The target was the XisI protein from the Terrabacteria group.

Target sequence: MEQIERYRQIIRQMIETYAAIRPSRGEIEIETIFDAGNDHYELIYSGWNGPYRIHGSVLHVDIRNGKVWIQHDGTEDGIAEELVDAGIPREHIVLAFKPPAIRPHTDFAVA

Starting nanobody (VHH) sequence: DVQLQASGGGSVQAGGSLRLSCVASQNINSFLSIGWYRQVPGSQRERVALIFANTENYAGSVEGRFTISRDNAKNSIYLQMNNLKPEDSAVYYCRAMFRKRYWGQGTQVTVSS

Co-folded model of the target and the binder:
């Protein structure tokens, strides 16, 4: 319980940090979705860059079975190492955006 | 791009203190995390102290002896290192992260017994 709440706080703080910085281009709404009841945490961009529709997940992180699942990572260098630096053990982070066959070749959890 | 300049390293005897400084070329509030790593030759860099969002995180080996702090007006972070031990001898690096990781040049800390 204490550990999971700590993970929730870390994930929320990370997403809020990315949400506070506006994209350099376009008219973009920045939306966070924090569903602590089911442990789904999202950052979504929604808007327009000129004639082009911008709508999609920037970050999608879940907590499942006591581990942090990175479902989508739209950052250039990835957030997994930042979560490690914030105090989440590598064995409690799943790179869910990678095929399961690839995950054993990373330093992170398979599931 | 982002430049990080670390300073304040040197030689001290065990039990002594040093204060490291790191100046960033841009507003440090724009980073998800910023802090200090260290590396002994032949080993990987390891986290020493980090400000993640607004939360301080320390490696267990330095907790209670080292203190990280920031001065937003000067775009700077600091590492106050007290009660230094020979095992704290390493090259210390300033690092910042938001979307991408940026490393400063190292500054040598040598603690003699």
């Amino acid at each position: 319980m204490e550990q999971i709440e700590r993970y929730r706080q870390i994930i929320r703080q990370m997403i809020e940090t990315y949400a506070a910085i506006r994209p350099s281009r376009g008219e973009i709404e920045i939306e966070t979705i924090f569903d602590a009841g089911n442990d789904h945490y999202e950052l979504i961009y929604s808007g327009w860059n000129g004639p082009y529709r911008i709508h999609g997940s920037v970050l999608h992180v879940d907590i499942r079975n006591g581990k942090v699942w990175i479902q989508h990572d739209g950052t250039e260098d990835g957030i997994a190492e930042e979560l490690v630096d914030a105090g989440i053990p590598r064995e409690h982070i799943v790179l869910a955006f990678k095929p399961p066959a690839i995950r054993p070749h990373t330093d992170f959890a398979v599931a | 791009d982002v430049q990080l300049q670390a300073s304040g390293g040197g030689s001290v005897q065990a039990g002594g203190s040093l204060r490291l400084s790191c100046v960033a070329s841009q507003n440090i509030n724009s980073f998800l995390s910023i802090g200090w790593y260290r590396q002994v030759p032949g080993s990987q860099r390891e986290r020493v102290a980090l400000i993640f969002a607004n939360t301080e995180n320390y490696a267990g080996s330095v907790e209670g002896r080292f203190t990280i702090s920031r001065d937003n007006a000067k775009n700077s972070i600091y590492l106050q290192m007290n009660n230094l031990k020979p095992e704290d001898s390493a090259v210390y690096y300033c690092r910042a992260m938001f979307r991408k990781r940026y490393w400063g040049q190292g500054t040598q800390v040598t603690v003699s017994s």

All structures and outcomes here were computed rather than measured, with each design judged at its predicted binding interface.

Round 1 changed the binder's Arg101 to Tyr in CDR3, and the variant ranked worse than its parent, the starting design. Arg101 had formed a salt bridge with target Glu82 and hydrogen bonds to the backbone of target Asp77 and Gly78. The variant could not be placed reliably on the target. A neutral aromatic ring was probably a poor replacement for a positive hydrogen-bond donor in this acidic patch.

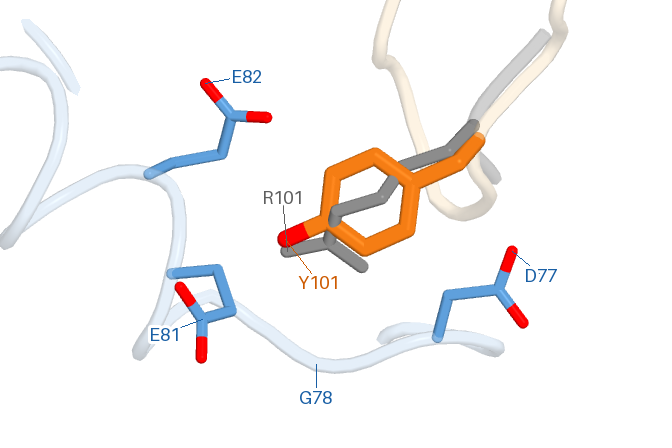
Arg101 to Tyr near target Asp77, Gly78 and Glu82, with the old side chain gray, the new one orange and target residues blue. Each close-up shows one of several predicted models, with close polar atoms joined by dashes; a bond that most other predictions lack is treated as absent in the text.

Round 2 changed Met97 to Ile in CDR3, which was predicted to weaken binding. Met97 had rested against target Glu82, and no dependable arrangement emerged for the variant. Both side chains are hydrophobic, so the difference may have been shape: isoleucine is shorter and branches next to the backbone.

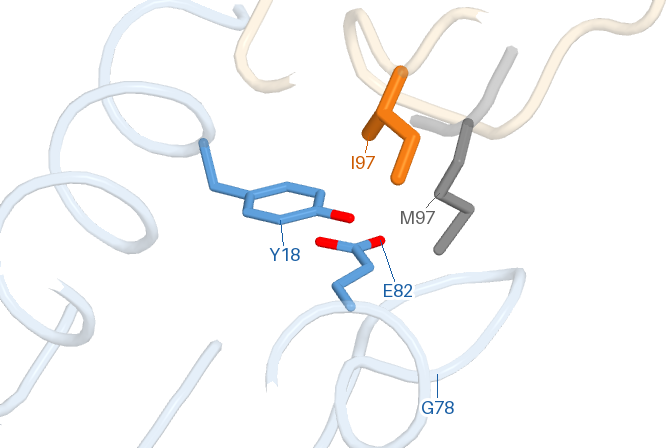
Met97 to Ile, with target Tyr18, Gly78 and Glu82.

Round 3 combined Phe52 to Tyr in CDR2 with Phe98 to Gly in CDR3. The pair ranked worse, and its binding mode was uncertain. Phe52 had lain against target Ile10, Met14, Glu82 and Ala86, and Phe98 against target Tyr18 and Ile21. Adding a hydroxyl at a largely nonpolar contact or stripping away a ring could each have been responsible.

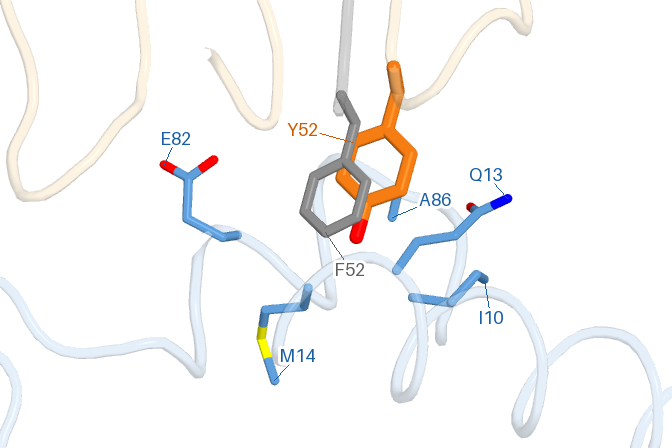
Phe52 to Tyr, with target Ile10, Met14, Glu82 and Ala86.

Round 4 changed Arg95 to Lys, Arg99 to Pro and Arg101 to Gln, all in CDR3. This design was predicted to bind more weakly and had no trustworthy placement. Arg95 had formed salt bridges with target Glu82 and Asp85, while the backbone of Arg99 had paired with that of target Glu76 and Asp77. Proline lacks the amide hydrogen used in such pairing, and glutamine lacks the charge of Arg101, but the individual effects were not separated.

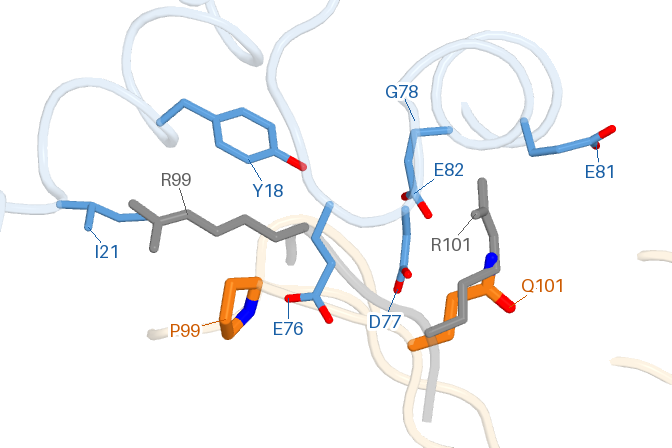
Arg99 to Pro and Arg101 to Gln, with target Tyr18, Glu76, Asp77 and Glu82.

Round 5 changed Arg99 to Thr in CDR3. It ranked better and became the parent. Thr99 kept the backbone hydrogen bonds to target Tyr18, Glu76 and Asp77, packed against target Thr75 in place of Tyr18, and added a hydrogen bond to the Glu76 backbone. A short side chain with a hydroxyl apparently suited this target loop better than a long, charged one.

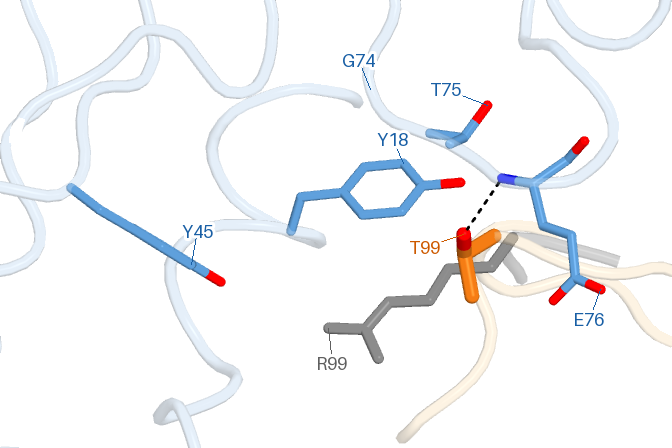
Arg99 to Thr, with target Tyr18, Thr75 and Glu76.

Round 6 changed Phe52 to Leu and Ala53 to Gly in CDR2, and Lys100 to Arg in CDR3. The result was predicted to bind far more tightly, and all three were carried forward. Leu52 sat against target Gln13 and Met14, a narrower footprint than the ring's, while Gly53, like the alanine, only grazed target Gln13 and Thr17. Arg100 stayed against target Glu76 and Asp77 and gained a salt bridge with Glu76.

Elsewhere, binder Asn54 gained a backbone hydrogen bond to target Gln13. At target Asp85, binder Tyr37 added packing and binder Arg47 traded a salt bridge for a hydrogen bond to the backbone. Binder Leu32 lost contact with target Glu82, and Thr99 lost its hydrogen bond to target Tyr18. The new charge pair and a resettled CDR2 were both plausible causes, though no substitution was tested alone.

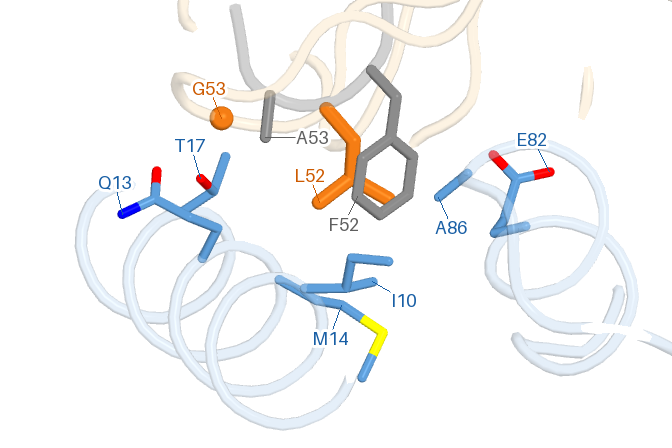
Phe52 to Leu and Ala53 to Gly, with target Ile10, Gln13, Met14 and Thr17.

Round 7 changed Leu50 to Phe and Gly53 to His in CDR2, and returned Arg100 to Lys. It ranked far worse, with no well-defined complex. Leu50 had packed against target Asp85, and Gly53 had lain near the target helix bearing Gln13 and Thr17. Rings may have crowded these sites, and the lysine may have given up the salt bridge to target Glu76.

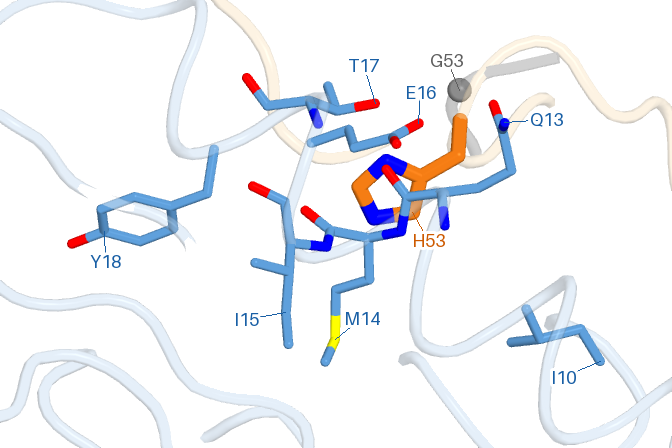
Gly53 to His, laid onto the parent's pose, with target Gln13, Met14 and Thr17.

Round 8 combined Phe31 to Leu in CDR1 with Leu50 to Phe and Arg100 to Lys. Predicted binding was far weaker, and the new contacts could not be established. Phe31 had only brushed target Thr17 and Ile21. Suspicion therefore fell on the substitutions shared with the previous round, without distinguishing between them.

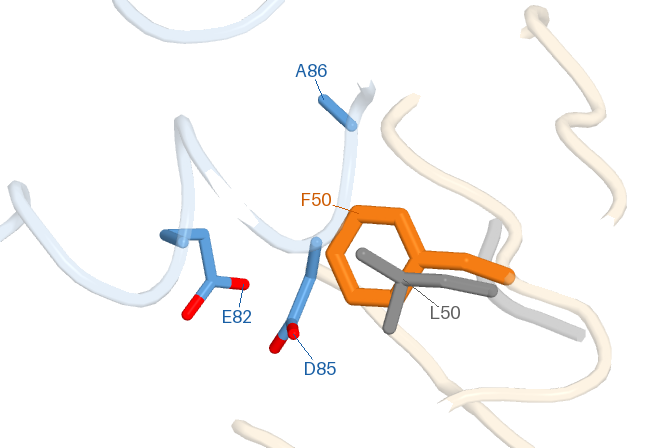
Leu50 to Phe, with target Glu82, Asp85 and Ala86.

Round 9 changed Asn54 to Lys in CDR2 and ranked about the same, so the parent was retained. Lysine preserved both the packing and the backbone hydrogen bond to target Gln13, and binder Asn57 picked up contact with target Asp85. The added charge found no salt-bridge partner, which may explain why little changed.

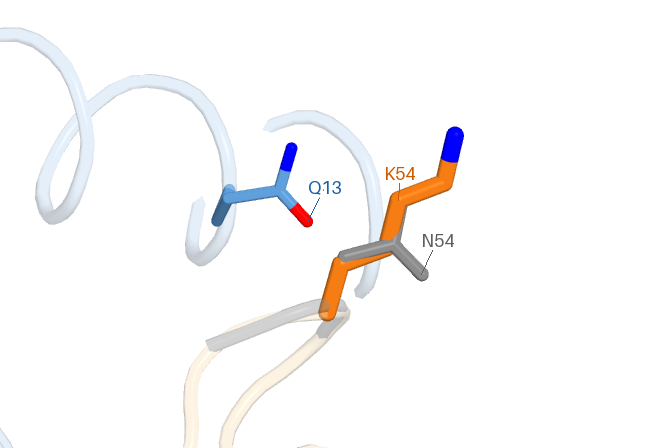
Asn54 to Lys, with target Gln13.

Round 10 changed Thr99 to His in CDR3, and the design ranked far worse. In the parent, Thr99 had nestled among target Tyr18, Thr75 and Glu76 while its backbone paired with the target loop. The variant's position was unresolved. Since the long but flexible arginine had been accommodated here, the rigid ring seemed a likelier problem than size alone.

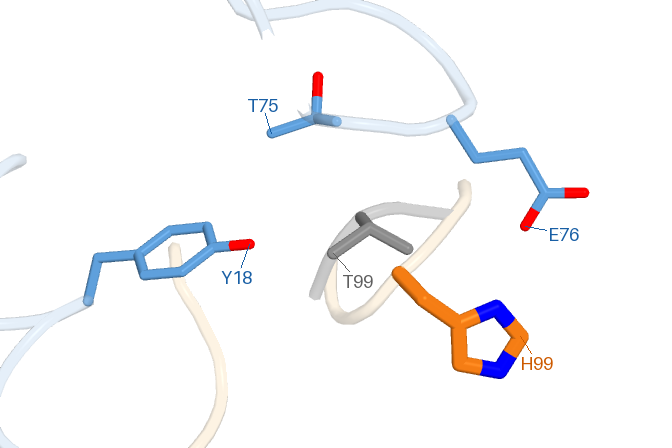
Thr99 to His, laid onto the parent's pose, with target Tyr18, Thr75 and Glu76.

Round 11 changed Leu32 to Trp and Ser33 to Leu in CDR1, along with Thr99 to Val. The variant was predicted to bind far more weakly and could not be positioned with confidence. Leu32 had fitted against target Met14, Thr17 and Tyr18, and Ser33 had hydrogen-bonded to target Glu82. Extra bulk in CDR1 and the loss of hydroxyls at binder positions 33 and 99 were all possible causes.

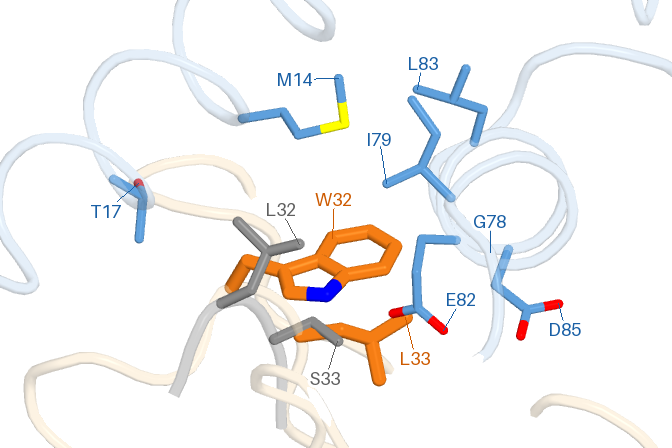
Leu32 to Trp and Ser33 to Leu, laid onto the parent's pose, with target Met14, Thr17 and Glu82.

Round 12 changed Asn54 to Leu in CDR2. It ranked far worse and yielded no reliable geometry. Asn54 had packed on target Gln13 and hydrogen-bonded to it through the binder's backbone, which leucine could in principle also do. The contacts did not explain the drop, although the tolerance of lysine suggested a preference for a polar side chain.

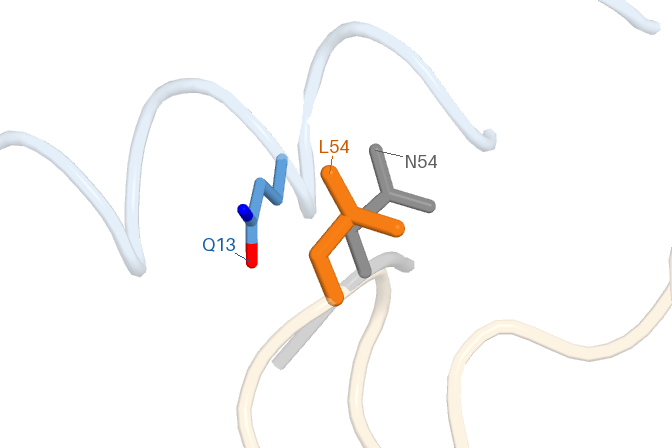
Asn54 to Leu, with target Gln13.

Round 13 returned Gly53 to Ala and changed Arg95 to Gly. Binding was predicted to be far weaker, with the binder's orientation left in doubt. Glycine removed the side chain that had bridged target Glu82 and Asp85. That seemed the likelier cause, since Ala53 had been accommodated in earlier parents, but the restored methyl group could also have contributed.

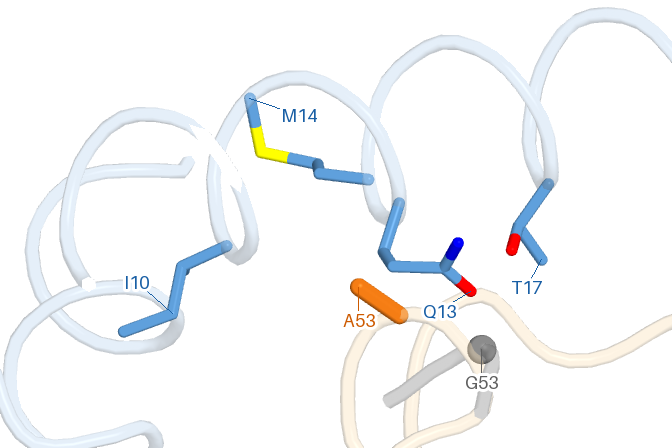
Gly53 to Ala, laid onto the parent's pose, with target Gln13, Met14 and Thr17.

Round 14 changed Met97 to Lys in CDR3 and ranked far worse. Met97 had packed against target Thr75 and Glu82, and the lysine variant gave no credible complex. Despite the acidic surroundings, this position appeared to need methionine's flexible, nonpolar packing, which neither a charged chain nor the earlier branched one reproduced.

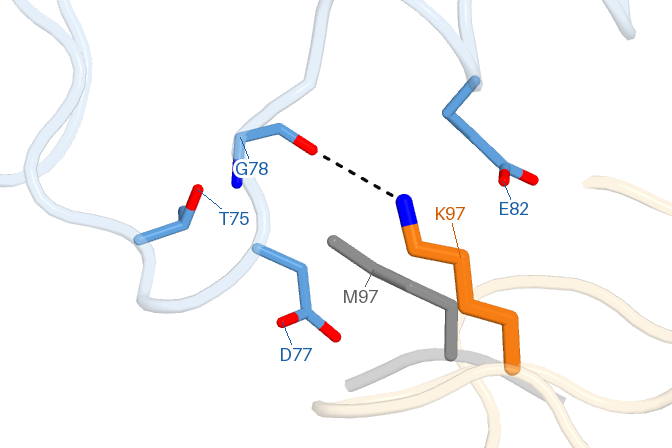
Met97 to Lys, with target Thr75, Asp77 and Glu82.

Round 15 paired Leu32 to Val in CDR1 with Asn57 to Asp in CDR2, and was predicted to bind far more weakly. The shorter Val32 still touched target Thr17 and Tyr18 but no longer reached Met14. Asp57 stayed against target Ala86, exchanging a hydrogen bond to its backbone for a salt bridge with target Arg6. At target Tyr18, binder Phe98 gained a backbone hydrogen bond and Thr99 lost its packing. The new polar contacts apparently did not make up for the losses, though either substitution could have been at fault.

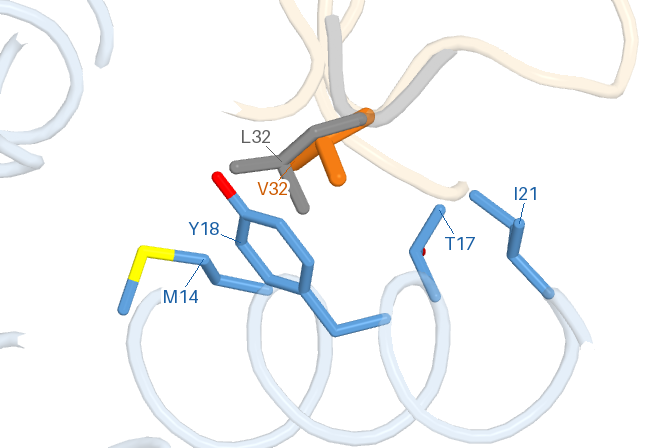
Leu32 to Val, with target Met14, Thr17, Tyr18 and Ile21.

Round 16 changed Leu50 to Lys, Asn54 to Arg and Arg100 to Lys. It ranked far worse, and its interface could not be modelled reliably. The substitutions put at risk the parent's packing on target Asp85 and Gln13 and its salt bridge to target Glu76. As before, lysine at position 100 came with a change at 50, so their effects remained entangled.

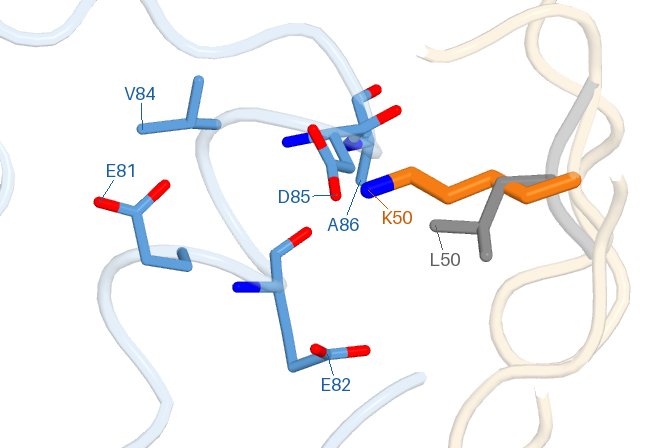
Leu50 to Lys, laid onto the parent's pose, with target Glu82, Asp85 and Ala86.

Round 17 changed Gly53 to Lys and Arg101 to Lys. The design was predicted to bind far more weakly and had no clear binding mode. Lysine kept the charge of Arg101 but lacked its broad guanidinium group, which is well suited to engaging target Glu82 and the Asp77 and Gly78 backbone together. A long side chain at binder position 53 may also have crowded the target helix.

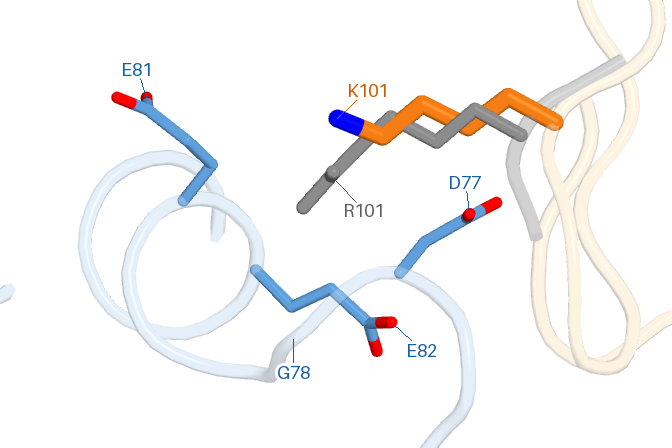
Arg101 to Lys, with target Asp77, Gly78, Glu81 and Glu82.

Round 18 changed Asn54 to Lys and Thr55 to Ile in CDR2. The pair ranked better and became the parent. Lys54 kept the contacts with target Gln13. Where Thr55 had touched target Gln9 and Gln13, Ile55 lay against Arg6, Ile10 and Gln13, and the hydrogen bond from binder Asn57 moved from the backbone of target Ala86 to that of Asp85. Because Lys54 alone had made little difference, the gain probably came from isoleucine's nonpolar packing along the helix, though a joint effect remained possible.

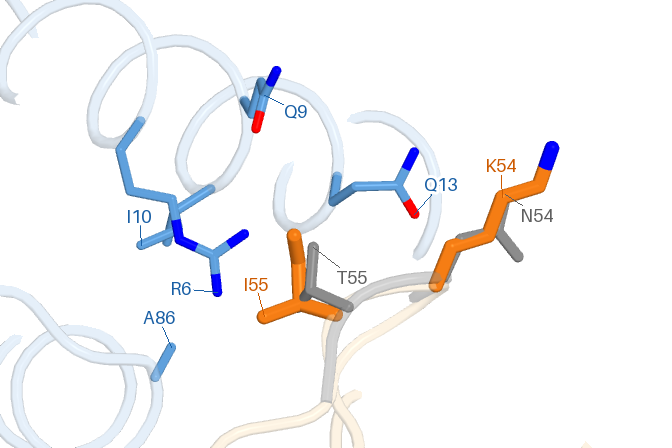
Thr55 to Ile and Asn54 to Lys, with target Arg6, Gln9, Ile10 and Gln13.

Round 19 changed Leu50 to Asp, Lys54 to Leu and Arg95 to Pro. It ranked far worse, with no convincing fit to the target. Leu50 had packed against target Asp85 and Ala86, where an aspartate would risk charge repulsion. Proline could not form the salt bridges to target Glu82 and Asp85, and Leu54 had already fared poorly alone, so any of the three could have contributed.

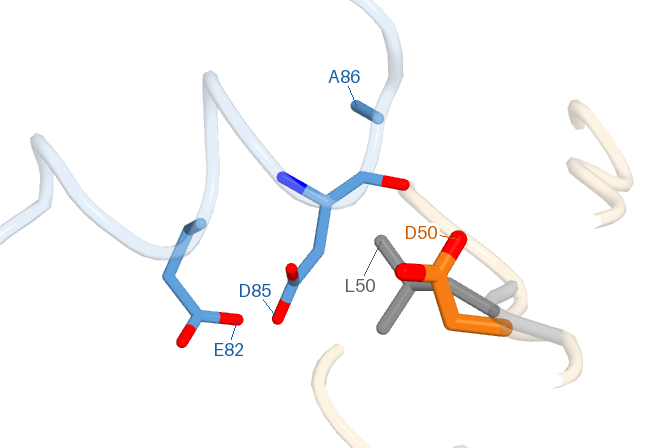
Leu50 to Asp, laid onto the parent's pose, with target Glu82, Asp85 and Ala86.

The best design overall came from round 18 and ranked far better than the start, with a confidently predicted interface. It carried Phe52 to Leu, Ala53 to Gly, Asn54 to Lys, Thr55 to Ile, Arg99 to Thr and Lys100 to Arg.

Final sequence: DVQLQASGGGSVQAGGSLRLSCVASQNINSFLSIGWYRQVPGSQRERVALILGKIENYAGSVEGRFTISRDNAKNSIYLQMNNLKPEDSAVYYCRAMFTRRYWGQGTQVTVSS

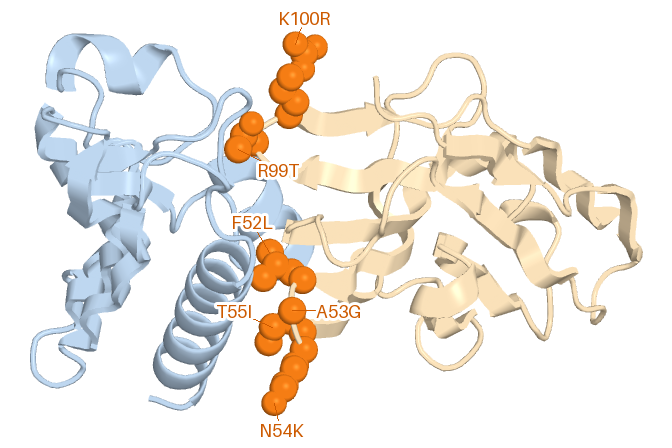
The whole final complex, with the target pale blue, the binder pale orange and side chains that differ from the start as orange spheres.

The predictions favored a binder that met this target's acidic surface with well-placed arginines: Arg95 at target Glu82 and Asp85, Arg100 at target Glu76, and Arg101 at target Glu82 and the nearby loop backbone. Position 99 did best as a small, polar threonine, with its backbone paired to target Glu76 and Asp77. Binder Ser33 added a hydrogen bond to target Glu82, and binder Tyr37, Arg47 and Asn57 did the same at target Asp85.

Along the target's helices, the predictions favored medium-sized aliphatic side chains, namely leucine at binder positions 32, 50 and 52 and isoleucine at 55, alongside glycine at 53 and a polar asparagine or lysine at 54. The binder's flexible Met97 and aromatic Phe98 completed the packing.

Single substitutions argued against tyrosine at 101, isoleucine or lysine at 97, histidine at 99 and leucine at 54. Combined substitutions argued less directly against resizing Leu32, adding bulk at 33 or 53, putting a ring or a charge at 50, removing the ring at 98, and replacing the arginines at 95, 100 or 101, even with lysine. Positive charge alone was not enough on this acidic site, and the favored side chains also matched the local shape and hydrogen-bond partners.